# Side-chain swaps in a nanobody against a Triparma BART domain protein

The target, a BART domain-containing protein from Triparma (possibly one domain of it): MTSTRTAALLLSVARHCLSVDLLSSWETFMAEKEPVFLSLPPEEDSEYSLDFTKVHEEFEEIVQSQIGAFLEVEGVSMAEFGEMLVNARNIPAGDSEESSQAAAFVELLVGLVEFRAFVDIMRSRDKRNYYFQILKMWRSSLK

The starting binder, a 113-residue nanobody: EVQLVESGGGVVQPGGSLRLSCVASRITFPPFVMAWYRQTPGNQRDWLATINYFGDTRYADSVKGRFTVSRDNAKNTVYLQMNSLRPEDTALYYCRDLFFDYWGQGTLVTVSS

Computed backbone of the complex, before any changes:
């Protein structure tokens, strides 16, 4: 079935993204760029800095290159994968553990690539540490 | 291992309101992504709403505009505010941690005239 095949692909991408090499590269990048985000007051209102946008674009390029190579092996274009993510967010998780894990991964990936979510993670060490702890715990629980 | 306990269910008249709570325990950090479901006898659990760590929410069409999910991470609690209740909303309501795939035991909501 399409939804079963979609969940399997999403979990396969999750395992790829959560490998030690990819996860460490994300942590390293975010640690190196942290000063850009922590230099602003906590109540910064109105417009986001152009520097925030540039760092986010750099991160997207890293993730796209890592995911793109994997997706090519799976025969899925980056555009098709993006569509699968949007559709998966709109489809409720069923009762199965597989559907629950796929839904959780979609929410995790949104937290990496969606600009406002990315900024929130970069501006709070506690949120960023929590996010990576969850990712590492999830990686350990995947079979 | 996460434990989820729902509360706040009860009997209410049509058009009324209830607020359900789901308290998570045995956790180090606030739950990452939580969802609400409901179940009537002989049927599968129906998804109602999801809220992630960042506060983003999504709703089933059947409850959109009437139900609101929210969270208080300091209390490790997720809420379901239910307004304009109908007899068709009578069900056992569950919260679910999507990350670990744990369910609570449920809280009963009865909407009757």
């Amino acid at each position: 079935m399409t939804s079963t095949r979609t969940a399997a692909l999403l979990l396969s991408v999750a395992r790829h993204c959560l490998s030690v090499d990819l996860l460490s590269s994300w942590e390293t990048f975010m640690a190196e760029k942290e000063p850009v985000f922590l230099s602003l007051p906590p109540e910064e209102d109105s417009e986001y800095s152009l520097d925030f946008t540039k760092v986010h674009e750099e991160f997207e390029e890293i993730v796209q290159s890592q995911i793109g190579a994997f997706l090519e092996v799976e025969g899925v274009s980056m555009a098709e994968f993006g569509e699968m993510l949007v559709n998966a967010r709109n489809i409720p998780a069923g009762d199965s553990e597989e559907s629950s894990q796929a839904a959780a991964f979609v929410e995790l990936l949104v937290g990496l690539v969606e600009f406002r979510a990315f900024v929130d993670i970069m501006r709070s060490r506690d949120k960023r540490n929590y996010y990576f702890q969850i990712l590492k715990m999830w990686r350990s629980s995947l079979k | 291992e996460v434990q989820l306990v729902e509360s706040g269910g009860g009997v209410v008249q049509p058009g009324g309101s209830l607020r359900l709570s789901c308290v998570a325990s045995r956790i180090t950090f606030p739950p990452f992504v939580m969802a609400w479901y409901r179940q009537t006898p002989g049927n599968q659990r129906d998804w109602l709403a999801t809220i992630n760590y960042f506060g983003d929410t999504r709703y089933a069409d059947s409850v959109k505009g009437r139900f609101t999910v929210s969270r208080d991470n300091a209390k490790n609690t997720v809420y379901l505010q239910m307004n304009s209740l109908r007899p068709e909303d009578t069900a056992l309501y569950y919260c679910r941690d999507l990350f670990f795939d744990y369910w609570g035991q449920g809280t009963l909501v009865t909407v009757s005239s």

The site was largely helical. Target Ala104, Leu108, Ile134 and Trp138 offered a hydrophobic surface to the nanobody's CDR1 and CDR3 loops, with target Tyr130 alongside CDR1. CDR2 covered target Gly111, Ala117 and Ile121 and met the charged Arg89 and Glu107, while the framework faced the target loop running from Asn90 to Asp95.

Every structure and binding outcome here was computed, not measured. Residues are numbered sequentially along each chain, without an antibody numbering scheme, and "the baseline" means the best design at the time of each trial.

## 1. Leucine in place of Phe99

In CDR3, Phe99 rested against target Ala104, Ile134 and Trp138. The leucine form was predicted to perform better than the starting design and became the baseline. Leu99 kept target Ala104 and Trp138, traded Ile134 for Leu108, and hydrogen-bonded through its backbone to Trp138, which binder Phe100 now also touched. The smaller side chain probably let the loop settle more snugly.

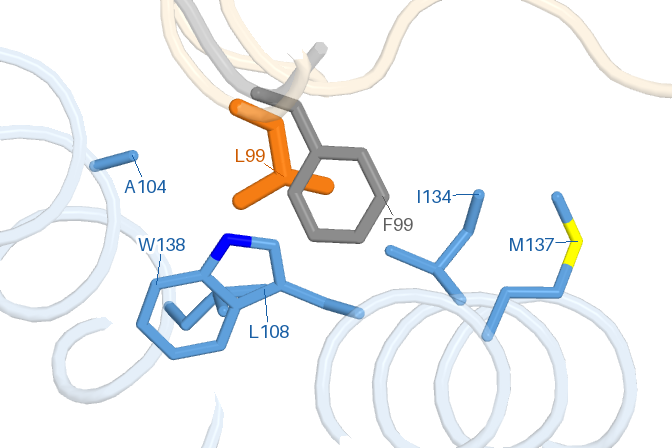
Leucine (orange) in place of binder Phe99 (gray), with target Ala104, Leu108, Ile134 and Trp138 in blue. Each close-up shows one of several predicted models, with close polar atoms joined by dashes; the description keeps to bonds found in a majority of the models.

## 2. Asparagine in place of Phe29

Phe29 in CDR1 lay across target Tyr130, Gln133, Ile134 and Met137. With asparagine introduced, predicted binding stayed about the same, and the baseline was kept. Asn29 touched only target Tyr130, while binder Arg45 gained a salt bridge to target Asp95. Either the ring's wider contacts mattered little or gains elsewhere offset their loss.

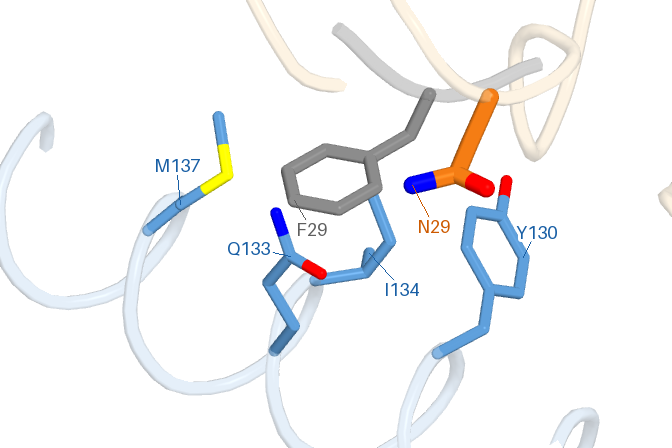
Asparagine in place of binder Phe29, with target Tyr130, Gln133, Ile134 and Met137.

## 3. Lysine in place of Tyr53

Tyr53 in CDR2 leaned on target Tyr130. With lysine, the binder ranked below the baseline in predicted binding. Lys53 only grazed target Tyr131, and binder Pro30 lost its backbone hydrogen bond to target Tyr130. A flexible, charged chain seemed a poor substitute for a ring on this aromatic surface.

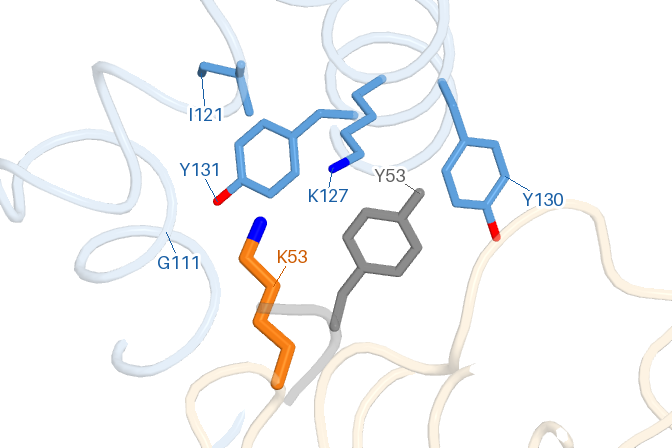
Lysine in place of binder Tyr53, with target Lys127, Tyr130 and Tyr131.

## 4. Arginine in place of Tyr53

The same tyrosine, beside target Tyr130, was next exchanged for arginine. The computed effect on binding was detrimental. Arg53 formed a salt bridge with target Asp120 and a hydrogen bond to the backbone of Gly111, but binder Phe54 lost target Ile121 and Tyr131. The new polar bonds apparently did not repay the lost packing.

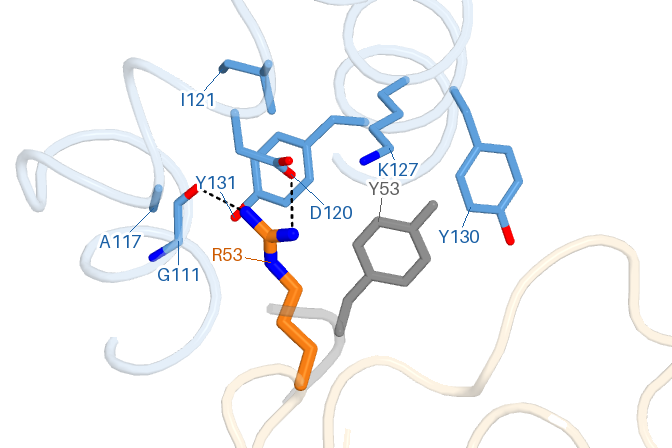
Arginine in place of binder Tyr53, with target Gly111, Asp120 and Tyr130.

## 5. Leucine in place of Phe54

Phe54 in CDR2 covered target Gly111, Ala117, Ile121 and Tyr131. Against the target, the leucine form was predicted to perform worse than the baseline. Leu54 retained only target Ala117. Glycine and alanine leave room on a protein surface, and a broad ring probably filled that room better than leucine.

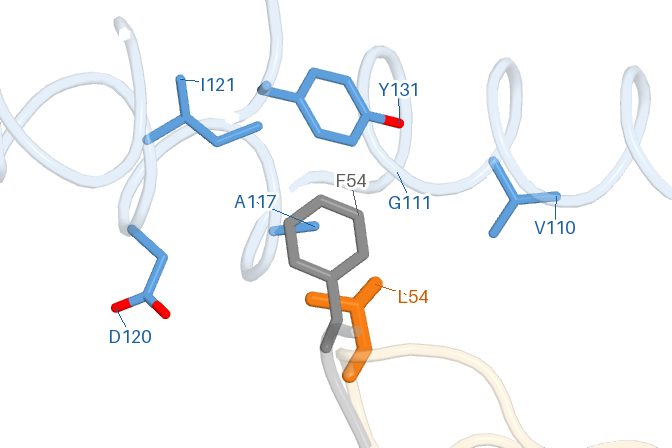
Leucine in place of binder Phe54, with target Gly111, Ala117, Ile121 and Tyr131.

## 6. Glutamine in place of Pro30

Pro30 in CDR1 touched target Tyr130 and hydrogen-bonded to it through the binder backbone. Once glutamine was introduced, predicted binding improved, and this design, carrying Gln30 and Leu99, became the baseline. Gln30 made the same contacts as proline, so they did not explain the gain. Release of proline's backbone constraint was one possibility.

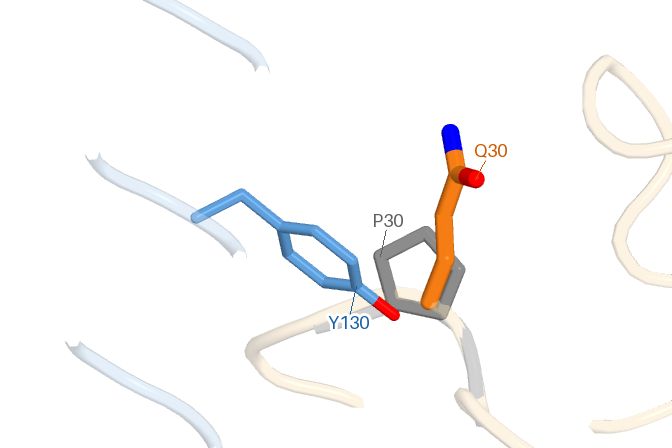
Glutamine in place of binder Pro30, with target Tyr130.

## 7. Leucine in place of Phe54, alongside Gln30

In the new baseline, Phe54 sat against target Gly111, Ala117 and Ile121. With leucine, the binder was predicted to rank far below that baseline. Leu54 again reached only target Ala117, and binder Gln30 lost its packing against target Tyr130. A new salt bridge from binder Asp56 to target Arg89 apparently could not compensate for the missing ring.

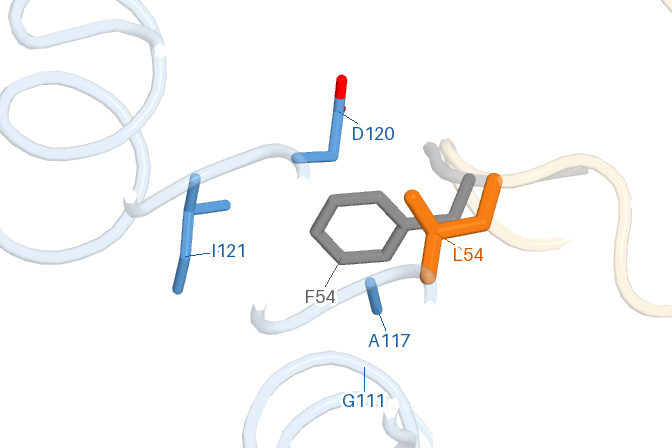
Leucine in place of binder Phe54, with target Gly111, Ala117, Asp120 and Ile121.

## 8. Phenylalanine in place of Tyr53

This swap removed just the hydroxyl from the CDR2 ring beside target Tyr130. Its predicted effect on binding was unfavorable. Phe53 kept target Tyr130 and added Lys127, while binder Phe29 lost target Gln133 and binder Phe32 lost target Tyr130. No hydrogen bond to the target had been seen for the hydroxyl, so the local contacts offered no clear explanation.

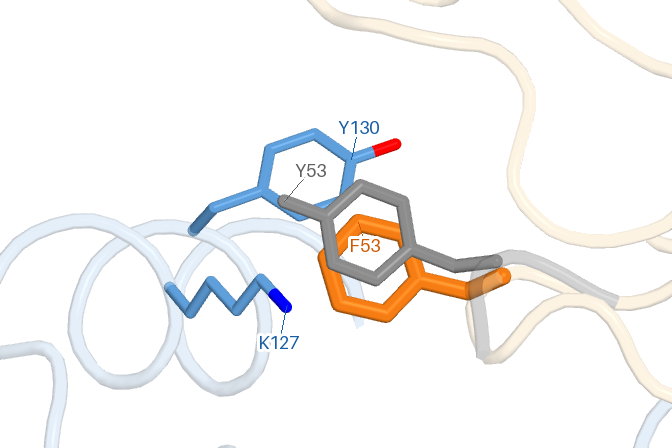
Phenylalanine in place of binder Tyr53, with target Lys127 and Tyr130.

## 9. Serine in place of Arg58

Arg58 in CDR2 lay against target Arg89, despite their like charges, and hydrogen-bonded to target Asn90. The serine form performed far worse than the baseline in the predictions. Ser58 bonded instead to the backbone of target Arg89, and binder Trp47 lost target Asn90 and Ile91. Arginine's reach and packing may have outweighed any repulsion.

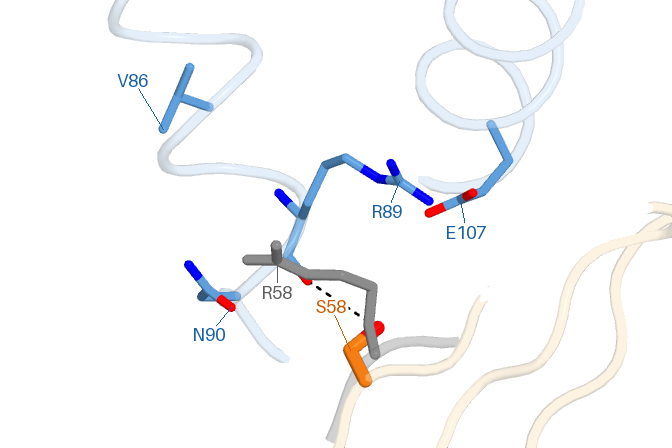
Serine in place of binder Arg58, with target Arg89, Asn90 and Glu107.

## 10. Phenylalanine in place of Leu99

Leu99 in CDR3 nestled among target Ala104, Leu108 and Trp138. When phenylalanine was reintroduced, predicted binding weakened greatly. The ring exchanged target Leu108 for Ile134, and the backbone hydrogen bond to target Trp138 disappeared. This mirrored trial 1, supporting the inference that fit mattered more here than hydrophobic bulk.

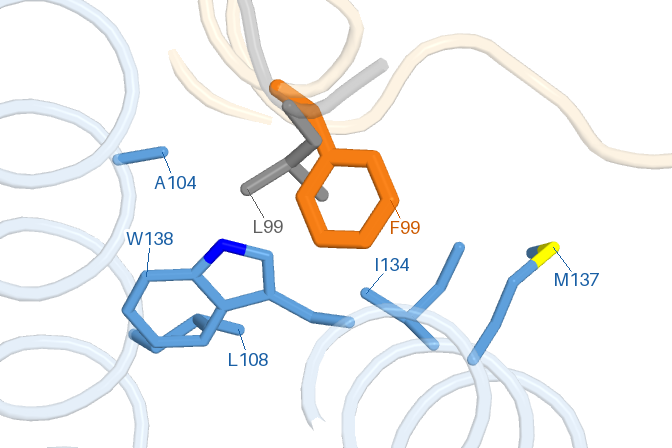
Phenylalanine in place of binder Leu99, with target Ala104, Leu108, Ile134 and Trp138.

## 11. Lysine in place of Asp56

Asp56 in CDR2 sat near another negative charge, target Glu114. With lysine, the binder ranked far below the baseline in modelled binding. Lys56 formed a salt bridge with target Glu114 but also approached the positive Arg89. Reversing the charge may have exchanged one repulsion for another, in a region that already held binder Arg58.

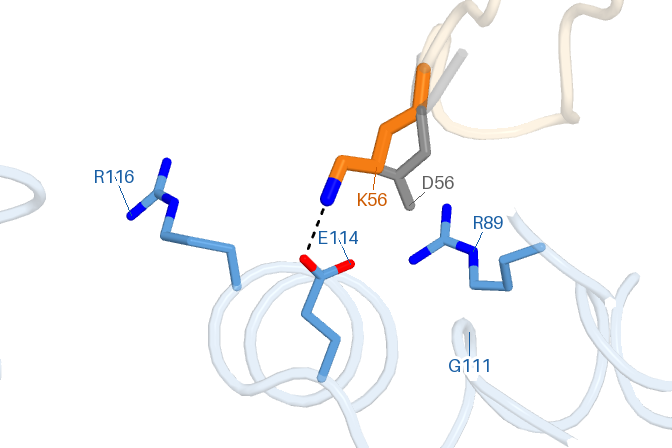
Lysine in place of binder Asp56, with target Arg89, Glu114 and Arg116.

## 12. Histidine in place of Asn52

Asn52 in CDR2 hydrogen-bonded to target Glu107. The predicted effect of histidine was roughly neutral, so the baseline kept asparagine. His52 rested against target Glu107 and bonded to its backbone. Both side chains can donate hydrogen bonds, which may explain why either served.

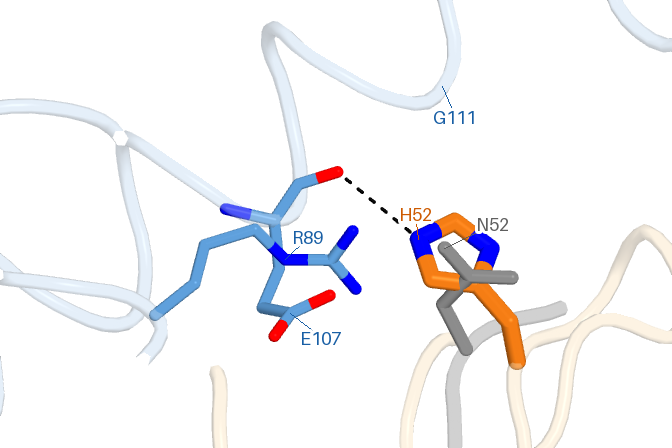
Histidine in place of binder Asn52, with target Arg89, Glu107 and Gly111.

## 13. Isoleucine in place of Phe54

The baseline's Phe54 spanned target Gly111, Ala117 and Ile121. The isoleucine form was predicted to perform far worse. Like leucine, Ile54 held only target Ala117, and neighboring binder Tyr53 also lost target Tyr130. Hydrophobicity alone seemed insufficient, since neither branched side chain matched the ring's reach.

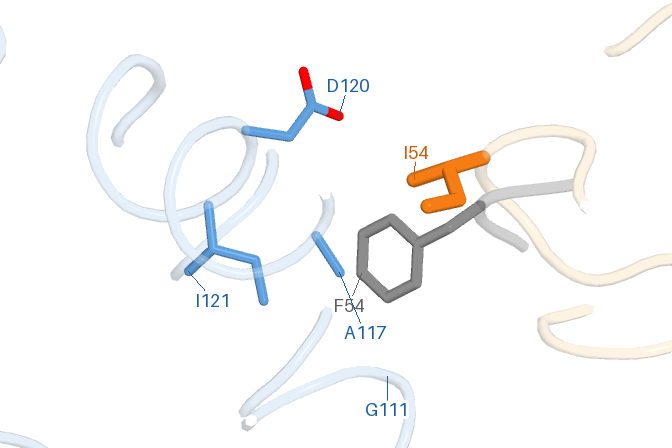
Isoleucine in place of binder Phe54, with target Gly111, Ala117 and Ile121.

## 14. Glutamine in place of Arg58

Arg58 engaged target Arg89 and Asn90, where a helix gave way to a loop. With glutamine introduced, computed binding weakened sharply. Gln58 merely brushed those residues, and binder Trp47 again lost target Asn90 and Ile91. As with serine, relieving the like-charge pairing seemed worth less than the contacts that arginine supplied.

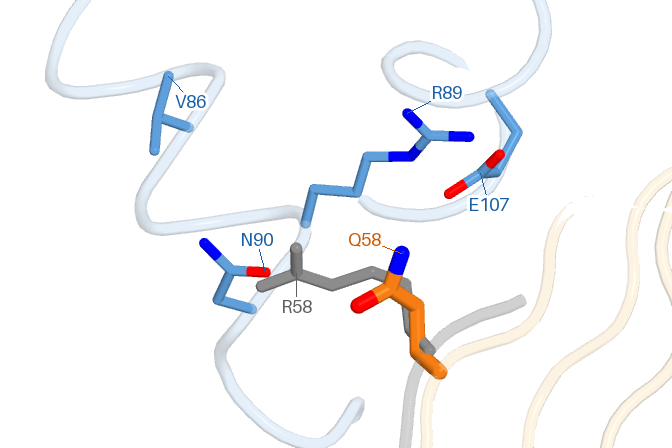
Glutamine in place of binder Arg58, with target Val86, Arg89 and Asn90.

## 15. Leucine in place of Asp56

This swap put an uncharged side chain where Asp56 had faced target Glu114. With leucine, the binder was expected to rank below the baseline. Leu56 made only glancing contact with target Val110 and Glu114, and binder Arg96 lost its hydrogen bond to target Ser100. Leucine probably found little to bury itself against in these charged surroundings.

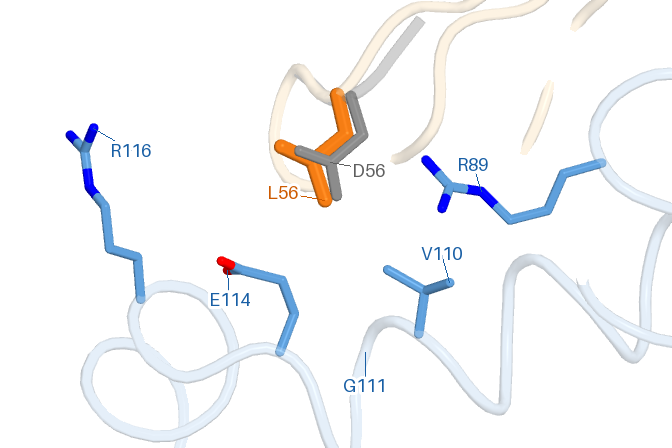
Leucine in place of binder Asp56, with target Arg89, Val110 and Glu114.

## 16. Tyrosine in place of Phe29

Phe29 in CDR1 now contacted target Tyr130, Gln133 and Met137. The modelled effect of adding a hydroxyl was detrimental to binding. Tyr29 left those partners for target Ile134, and binder Trp47 lost target Asn90 and Ile91. Because asparagine had shed contacts here without an evident penalty on an earlier baseline, accommodating the larger side chain may have been the difficulty.

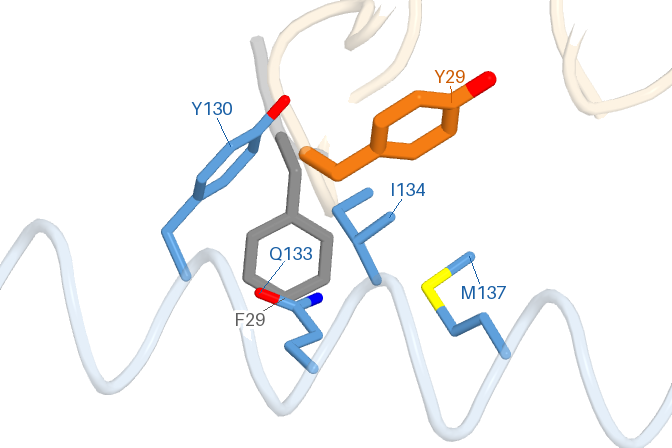
Tyrosine in place of binder Phe29, with target Tyr130, Gln133, Ile134 and Met137.

## 17. Leucine in place of Pro31

Pro31 in CDR1 only skimmed target Tyr130. The leucine form was predicted to bind less well than the baseline. Leu31 found no lasting partner, while binder Phe29 lost target Gln133 and binder Phe32 lost target Tyr130. This proline may have shaped the loop so that its aromatic neighbors met the helix.

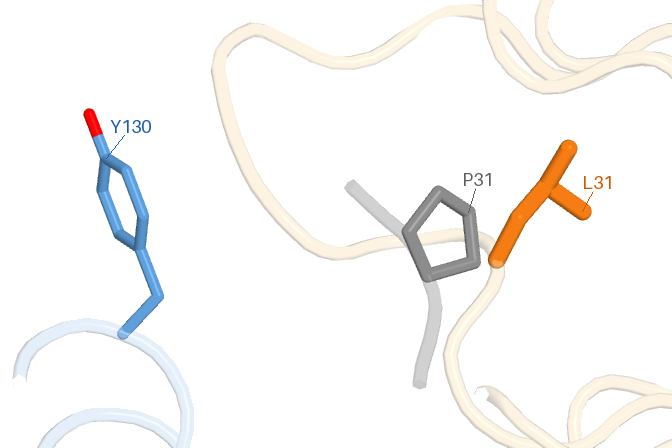
Leucine in place of binder Pro31, with target Tyr130.

## The final design and what this target wants

The best design came from trial 6, with glutamine in place of Pro30 and leucine in place of Phe99. It ranked far above the start in predicted binding, and its interface was modelled with confidence.

Its sequence: EVQLVESGGGVVQPGGSLRLSCVASRITFQPFVMAWYRQTPGNQRDWLATINYFGDTRYADSVKGRFTVSRDNAKNTVYLQMNSLRPEDTALYYCRDLLFDYWGQGTLVTVSS

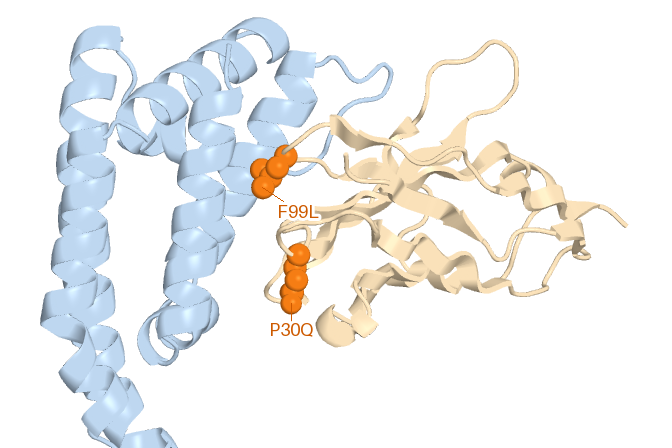
The final complex, with the target pale blue, the binder pale orange, and binder Gln30 and Leu99 as orange spheres.

The predictions favored hydrophobic side chains matched in shape to each patch. Binder position 99 did best with leucine against target Ala104, Leu108 and Trp138, whereas position 54 preferred phenylalanine across target Gly111, Ala117 and Ile121. Around target Tyr130, they favored binder Tyr53, Gln30 and Pro31, with position 29 accepting phenylalanine or, on the earlier baseline, asparagine.

On the polar side, they favored binder Arg58 against target Arg89 and Asn90, aspartate at binder position 56, and asparagine or histidine at 52 to bond with target Glu107. Binder Phe32, Trp47, Leu98 and Phe100 added packing, and binder Tyr37 and Arg96 engaged target Asp95, although no swap tested these positions.

The choices to avoid, by these predictions, were phenylalanine at binder position 99, leucine or isoleucine at 54, a positive charge or phenylalanine at 53, tyrosine at 29 and leucine at 31. Nearby like charges were a poor guide to improvement, since every replacement tried for binder Asp56 or Arg58 weakened predicted binding.